A loop proline, flanked by glycine and leucine, is the landmark of this site on the target, an SRPBCC family protein from Hyphomicrobiales. The binder is a minibinder of 85 residues. Every structure and binding outcome here is computed, and none is measured.

Target sequence: MKIRSKVAGLAAMGALAATPALAVEVSKSVEVAAKPDAVWKMIGSFCDIQTWHPAATKCELKEEGGKSVRTITLPDGAALVEEQTARDDDQMSYSYTILDGPLPVANYQSTISVSGSGDGSTISWSGTFEAKGASDEAASGVIGGIYDAGLASLKEKAGAM

Starting binder: MSMEELKKKLILILSKYFGFDANLINMVHFKYKGKVVIVFFHRGNFYFLRADDLKELLEEAREKGASEEDLKIIRDLIKKVKSME

Predicted structure:
């Protein structure tokens, strides 16, 4: 089989193939009737995800190197470890990355945010990553399913306010 | 049989014996630390299936009266998962 013996003069072709095809984006949103401040309070602190996301059966928070790190217990008992990389309560957003966990992604960065929308709010959840141990489609399906489930739960809870 | 075909047949088994709506199942697989993980979503809930979970599923399907054809699908899926690890 041909390996990487083709490094010579055709490196330009390699550069042609390399760059944006590695990043996968997933973006989901829902409209809810509750006001933005109420929705942001419901989303809560970094570990309050355990109160609204069906895949977060437990969350434990630690400060590591001046950063908030959450360890989420998934429904099967496995741990998902995430680090909050930014938080802006005035803009009602926070961002995070995955340090370790059973998801088919690498270089994962994600943001959840709330904005005003008419008399209610839009909740947005978006991430970028590289697929790892899976196709792009499979990785997008896992992450999109996580976002869809959390947003559906937040919408249901916001409607009960 | 391929992993994709085995997953499609597992979806039907979950619908027949476990109360899932096959039209609402989205099922993917990947490797994590050398192990195959199957994840499926149904009505906003996540279900994780590794080889040991599939063995438990096989016994539960047997207790629910699953056909030998359907039980063989689960056994073949377990073999396929282990061959990929």
């Amino acid at each position: 089989m041909k390996i990487r013996s083709k490094v010579a003069g055709l490196a330009a072709m390699g550069a042609l193939a390399a760059t944006p095809a590695l990043a996968v984006e997933v973006s989901k949103s829902v409209e809810v009737a509750a006001k933005p401040d109420a929705v942001w309070k419901m989303i809560g602190s970094f570990c309050d995800i355990q109160t609204w996301h069906p895949a977060a059966t437990k969350c434990e928070l630690k400060e590591e190197g001046g950063k908030s790190v959450r360890t989420i217990t998934l429904p099967d008992g496995a741990a998902l470890v995430e680090e909050q990389t930014a938080r802006d309560d005035d803009q009602m957003s926070y961002s995070y990355t995955i340090l370790d966990g059973p998801l088919p992604v690498a270089n994962y960065q994600s943001t959840i945010s709330v904005s005003g929308s008419g008399d209610g709010s839009t909740i947005s959840w978006s991430g970028t990553f590289e697929a790892k141990g899976a196709s792009d489609e499979a990785a997008s399906g896992v992450i999109g399913g996580i976002y869809d489930a959390g947003l559906a739960s937040l919408k249901e809870k916001a409607g009960a306010m | 049989m391929s992993m994709e075909e085995l997953k499609k047949k597992l979806i039907l088994i979950l619908s027949k014996y476990f109360g899932f709506d096959a039209n609402l199942i989205n099922m993917v697989h990947f490797k994590y630390k050398g192990k195959v993980v199957i994840v499926f979503f149904h009505r906003g809930n996540f279900y994780f299936l590794r080889a040991d979970d599939l063995k438990e599923l096989l016994e539960e399907a047997r207790e629910k009266g699953a056909s030998e054809e359907d039980l063989k699908i689960i056994r073949d899926l377990i073999k396929k998962v282990k061959s990929m690890e």

On the binder's first strand, Phe30 and Tyr32 meet that proline, target Pro102, while Val28 touches a target helix. Phe41 on the second strand and Phe46 on the third reach the same helix, and binder Phe48 lies against target Pro75 and Asp76. Each binder mutant is compared with the reference, the best design so far.

Q: How do F46M and F48M alter the predicted interaction with the target?

A: It is greatly enhanced, and this mutant becomes the reference. Binder Phe46 touches target His53, Ala55, Gly145, Ile146 and Ala149, whereas Met46 keeps only Ala55 and Ile146. Binder Met48 trades target Pro75 for Leu74 while retaining Asp76, and binder Phe41 gains target Ile146. Flexible methionine may fit better than a rigid ring, but neither mutation is tested alone.

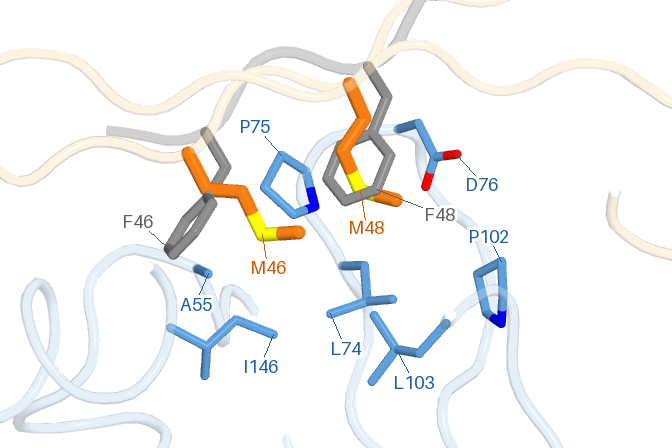
F46M and F48M near target Ala55, Leu74, Asp76 and Ile146, with old side chains gray, new ones orange and target residues blue. Each close-up shows one of several predicted models, with close polar atoms joined by dashes; only those that persist from model to model count as bonds in the text.

Q: Do F41W and R50M compromise predicted binding relative to the reference?

A: Yes, severely. The larger ring at binder position 41 leaves target Val142 and reaches Ala149, and binder Met46 loses target Ile146. In a binder loop, uncharged Met50 only grazes target Asp76, where arginine forms a salt bridge. Either mutation could contribute.

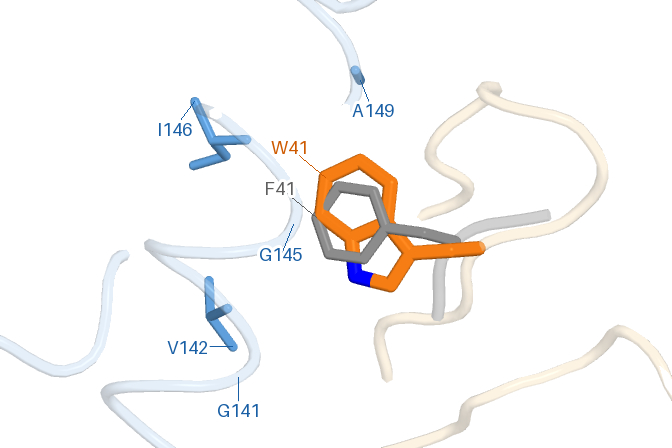
F41W beside target Val142, Gly145, Ile146 and Ala149.

Q: How do M46K and M48H change modelled binding?

A: They sharply erode it. The reference methionines rest on target Ala55, Ile146, Leu74 and Asp76, but the mutant cannot be placed reliably, so its contacts are unknown. Charged lysine and polar histidine plausibly suit this mostly nonpolar surface poorly.

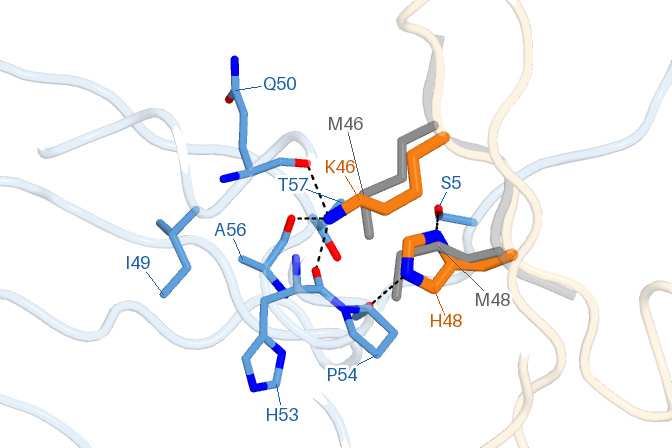
M46K and M48H, with the old binder overlaid on the new pose, near target Ile49, Gln50, His53 and Pro54.

Q: Is the mutant with F30S and K31R predicted to strengthen or weaken binding?

A: It is predicted to weaken it greatly. Binder Phe30 covers target Pro102, Leu103 and Pro104, while the small serine hydrogen bonds to the Pro102 backbone and rests only on Pro104. Binder position 31 loses its faint touch on target Gly133, the pose shifts, and binder Tyr32 leans on target Asp100. The new contacts apparently cannot replace the lost ones.

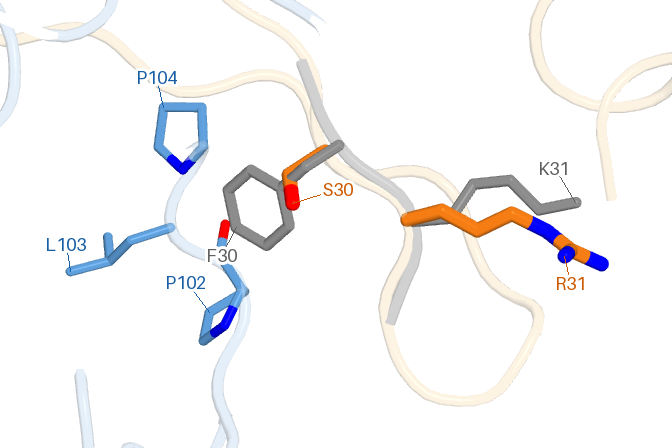
F30S and K31R, with the old binder overlaid on the new pose, beside target Pro102, Leu103 and Pro104.

Q: What do Y32F and F41V do to the computed interaction?

A: It is greatly diminished. Binder Phe32 still lies on target Gly101 and Pro102 but, lacking a hydroxyl, forfeits the hydrogen bonds to Asp100 and the Gly101 backbone. The shorter binder Val41 keeps target Gly145 and loses Val142 and Ile146, while binder Met48 leaves target Asp76. The polar and nonpolar losses cannot be weighed separately.

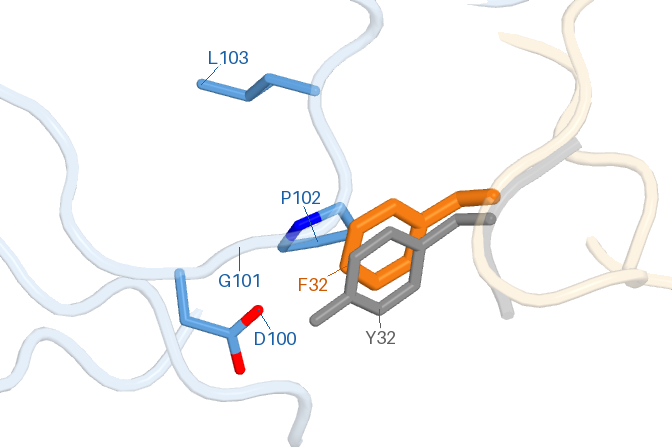
Y32F beside target Asp100, Gly101 and Pro102.

Q: Are F41Q and G44W expected to compromise binding?

A: Yes, by a wide margin. Binder Gln41 hydrogen bonds to the backbone of target Val142 but gives up the ring's packing against Val142 and Ile146. Binder Gly44, in a loop, only brushes target Pro54 and Ala149, whereas tryptophan reaches Ala152. Binder Met46 also loses target Ala55. Added polarity, added bulk or both may disturb the fit.

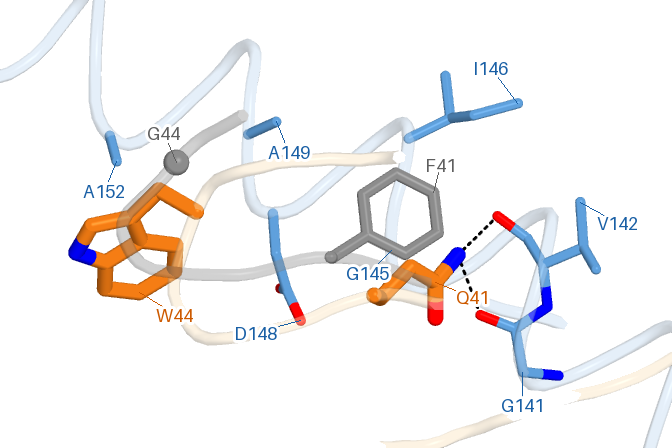
F41Q and G44W near target Val142, Ile146, Ala149 and Ala152.

Q: Briefly, how do V28Y and K31R change predicted binding?

A: They boost it, and this mutant becomes the reference, carrying both methionines along. Binder Val28 touches only target Ala138, while tyrosine extends over Gly141 and Val142 too, perhaps because glycine leaves room for a ring. Binder position 31 goes from grazing target Gly133 to a backbone-to-backbone hydrogen bond. The gain belongs to the pair.

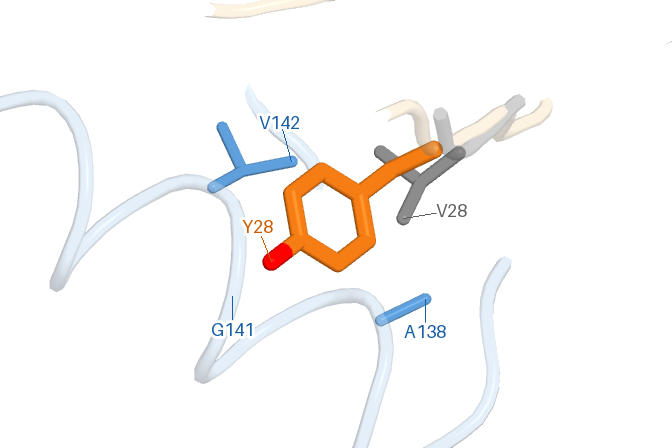
V28Y beside target Ala138, Gly141 and Val142.

Q: Are R31F and F41G predicted to strengthen or weaken binding?

A: They are predicted to weaken it greatly. Binder Phe31 keeps the backbone bond to target Gly133 and adds packing there, but Gly41 has no side chain to reach the helix. Binder Met46 slips from target Ile146 to Gly145, and binder Met48 loses target Leu74 and Asp76, although binder Val39 gains target Val142. The missing ring may normally support its neighbours.

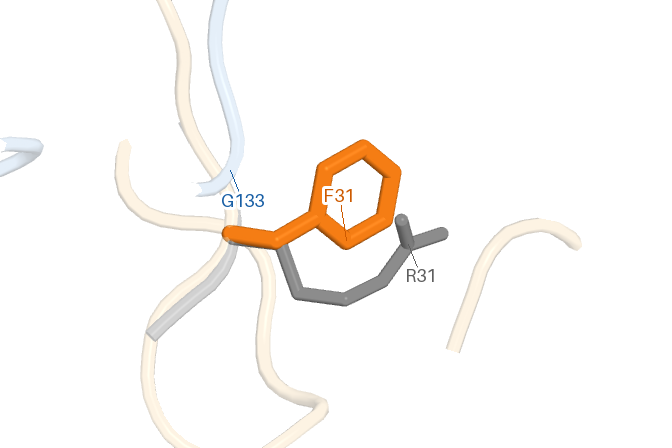
R31F beside target Gly133.

Q: How do Y28L and Y32E alter the modelled interaction?

A: It is diminished. Binder Leu28 retains target Gly141 and Val142 but not Ala138. Binder Glu32 touches only target Pro102, losing tyrosine's hydrogen bonds, and its negative charge may be unwelcome near target Asp100. Each mutation's share is unclear.

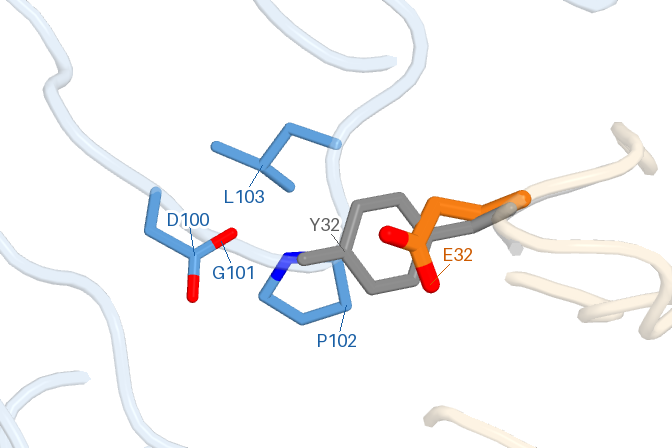
Y32E beside target Asp100, Gly101 and Pro102.

Q: Do Y28H and R31I compromise computed binding?

A: No, the mutant roughly matches the reference, which stays. Binder His28 covers target Gly141 and Val142 without Ala138, suggesting that this last contact is dispensable. Binder Ile31 preserves the bond to target Gly133, which uses only backbone atoms.

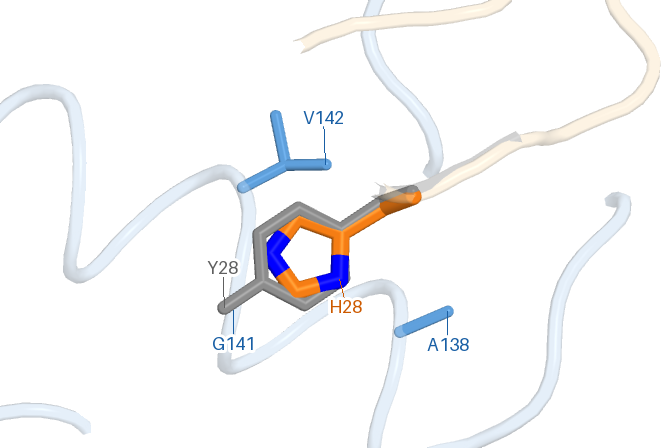
Y28H beside target Ala138, Gly141 and Val142.

Q: In short, how do F30R and F41E change expected binding?

A: They erode it badly. The reference rings cover target Pro102 through Pro104, Val142, Gly145 and Ile146. With charges in their place, no trustworthy bound arrangement emerges, probably because burying charged groups against nonpolar surface is costly.

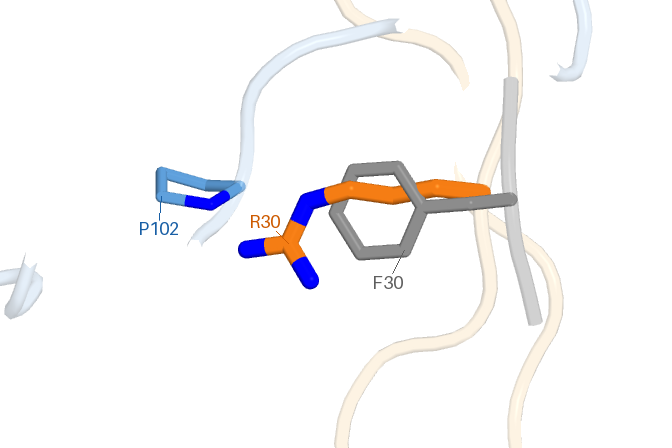
F30R, with the old binder overlaid on the new pose, near target Pro102.

Q: Is the mutant with R31K and K33R predicted to bind more strongly or more weakly?

A: Neither; predicted binding stays about the same, and the reference is kept. Binder Lys31 holds the backbone bond to target Gly133. At binder loop position 33, arginine keeps lysine's positive charge and its salt bridge to target Asp100.

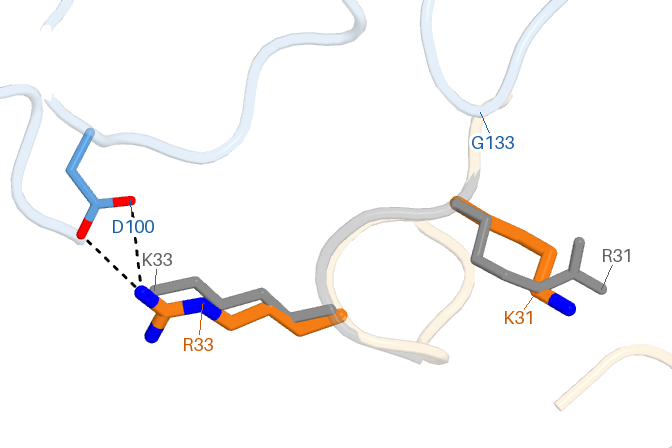
R31K and K33R beside target Asp100 and Gly133.

Q: What effect do F30V and R31S have on the predicted interaction?

A: It is diminished. Binder Val30 touches target Pro104 and Ala134 but loses the ring's hold on Pro102, Leu103 and Val142, the last of which binder Val39 picks up. Binder Ser31 keeps the backbone bond and nestles against target Gly133. Valine may be too small, though it is not tested alone.

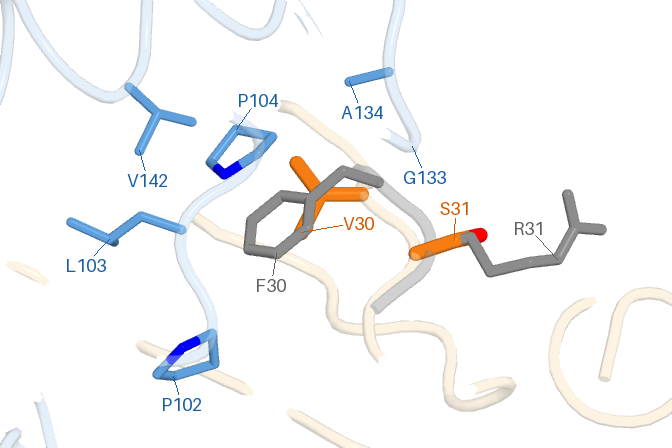
F30V and R31S near target Pro102, Pro104, Gly133, Ala134 and Val142.

Q: Do M48F and R50L compromise modelled binding?

A: No, the mutant is about level with the reference and is not carried forward. Binder Phe48 touches target Leu74 and Asp76 as methionine does, and binder Phe30 gains target Ala134. Binder Leu50 loses the salt bridge to target Asp76, which therefore seems unnecessary in this setting.

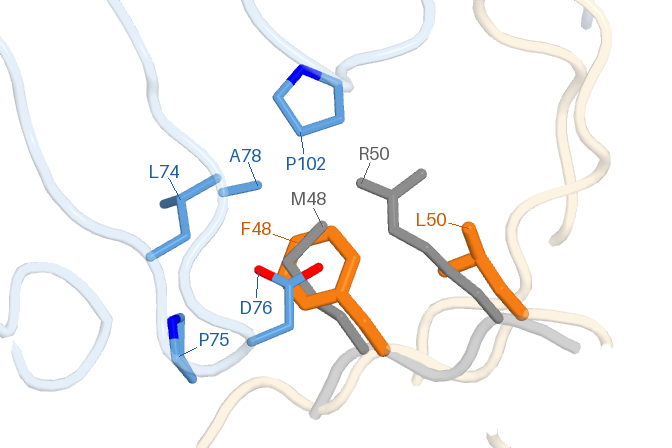
M48F and R50L near target Leu74, Pro75 and Asp76.

Q: Put simply, how do R31A and R50K change predicted binding?

A: They leave it essentially as is, and the reference stands. Binder Ala31 keeps the backbone bond to target Gly133 and rests against it, while binder Lys50, still positive, maintains the salt bridge to target Asp76.

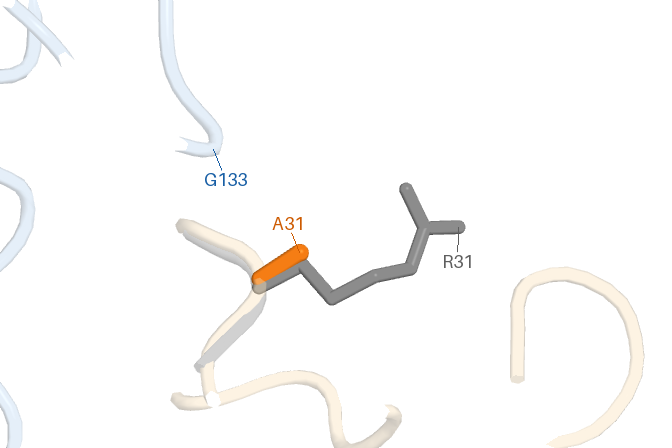
R31A beside target Gly133.

The best design overall carries V28Y, K31R, F46M and F48M. It is predicted to bind far better than the start, with a confidently modelled interface.

Final binder: MSMEELKKKLILILSKYFGFDANLINMYHFRYKGKVVIVFFHRGNMYMLRADDLKELLEEAREKGASEEDLKIIRDLIKKVKSME

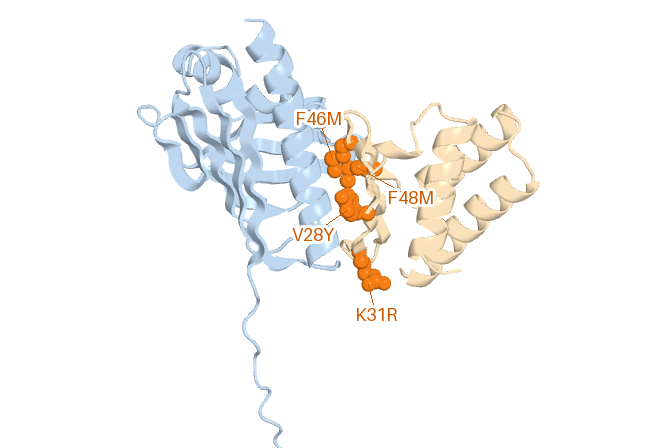
The final complex, with the target pale blue, the binder pale orange and side chains that differ from the start as orange spheres.

Because the mutations come in pairs, lessons about single positions are inferences. The predictions favor an aromatic core on the binder: Phe30 over the target's proline loop, Phe41 against target Val142, Gly145 and Ile146, and Tyr32 hydrogen bonding to target Asp100 and Gly101. Around it, they favor tyrosine or histidine at binder position 28, methionine at 46, and methionine or phenylalanine at 48.

Binder position 31 bonds through its backbone and accepts varied side chains. Lysine or arginine serves at 33 and 50, though the charge at 50 appears optional. The predictions argue against shrinking or charging the rings at 30 and 41, enlarging the ring at 41 or making it polar, removing the hydroxyl at 32, and putting polar side chains at both 46 and 48.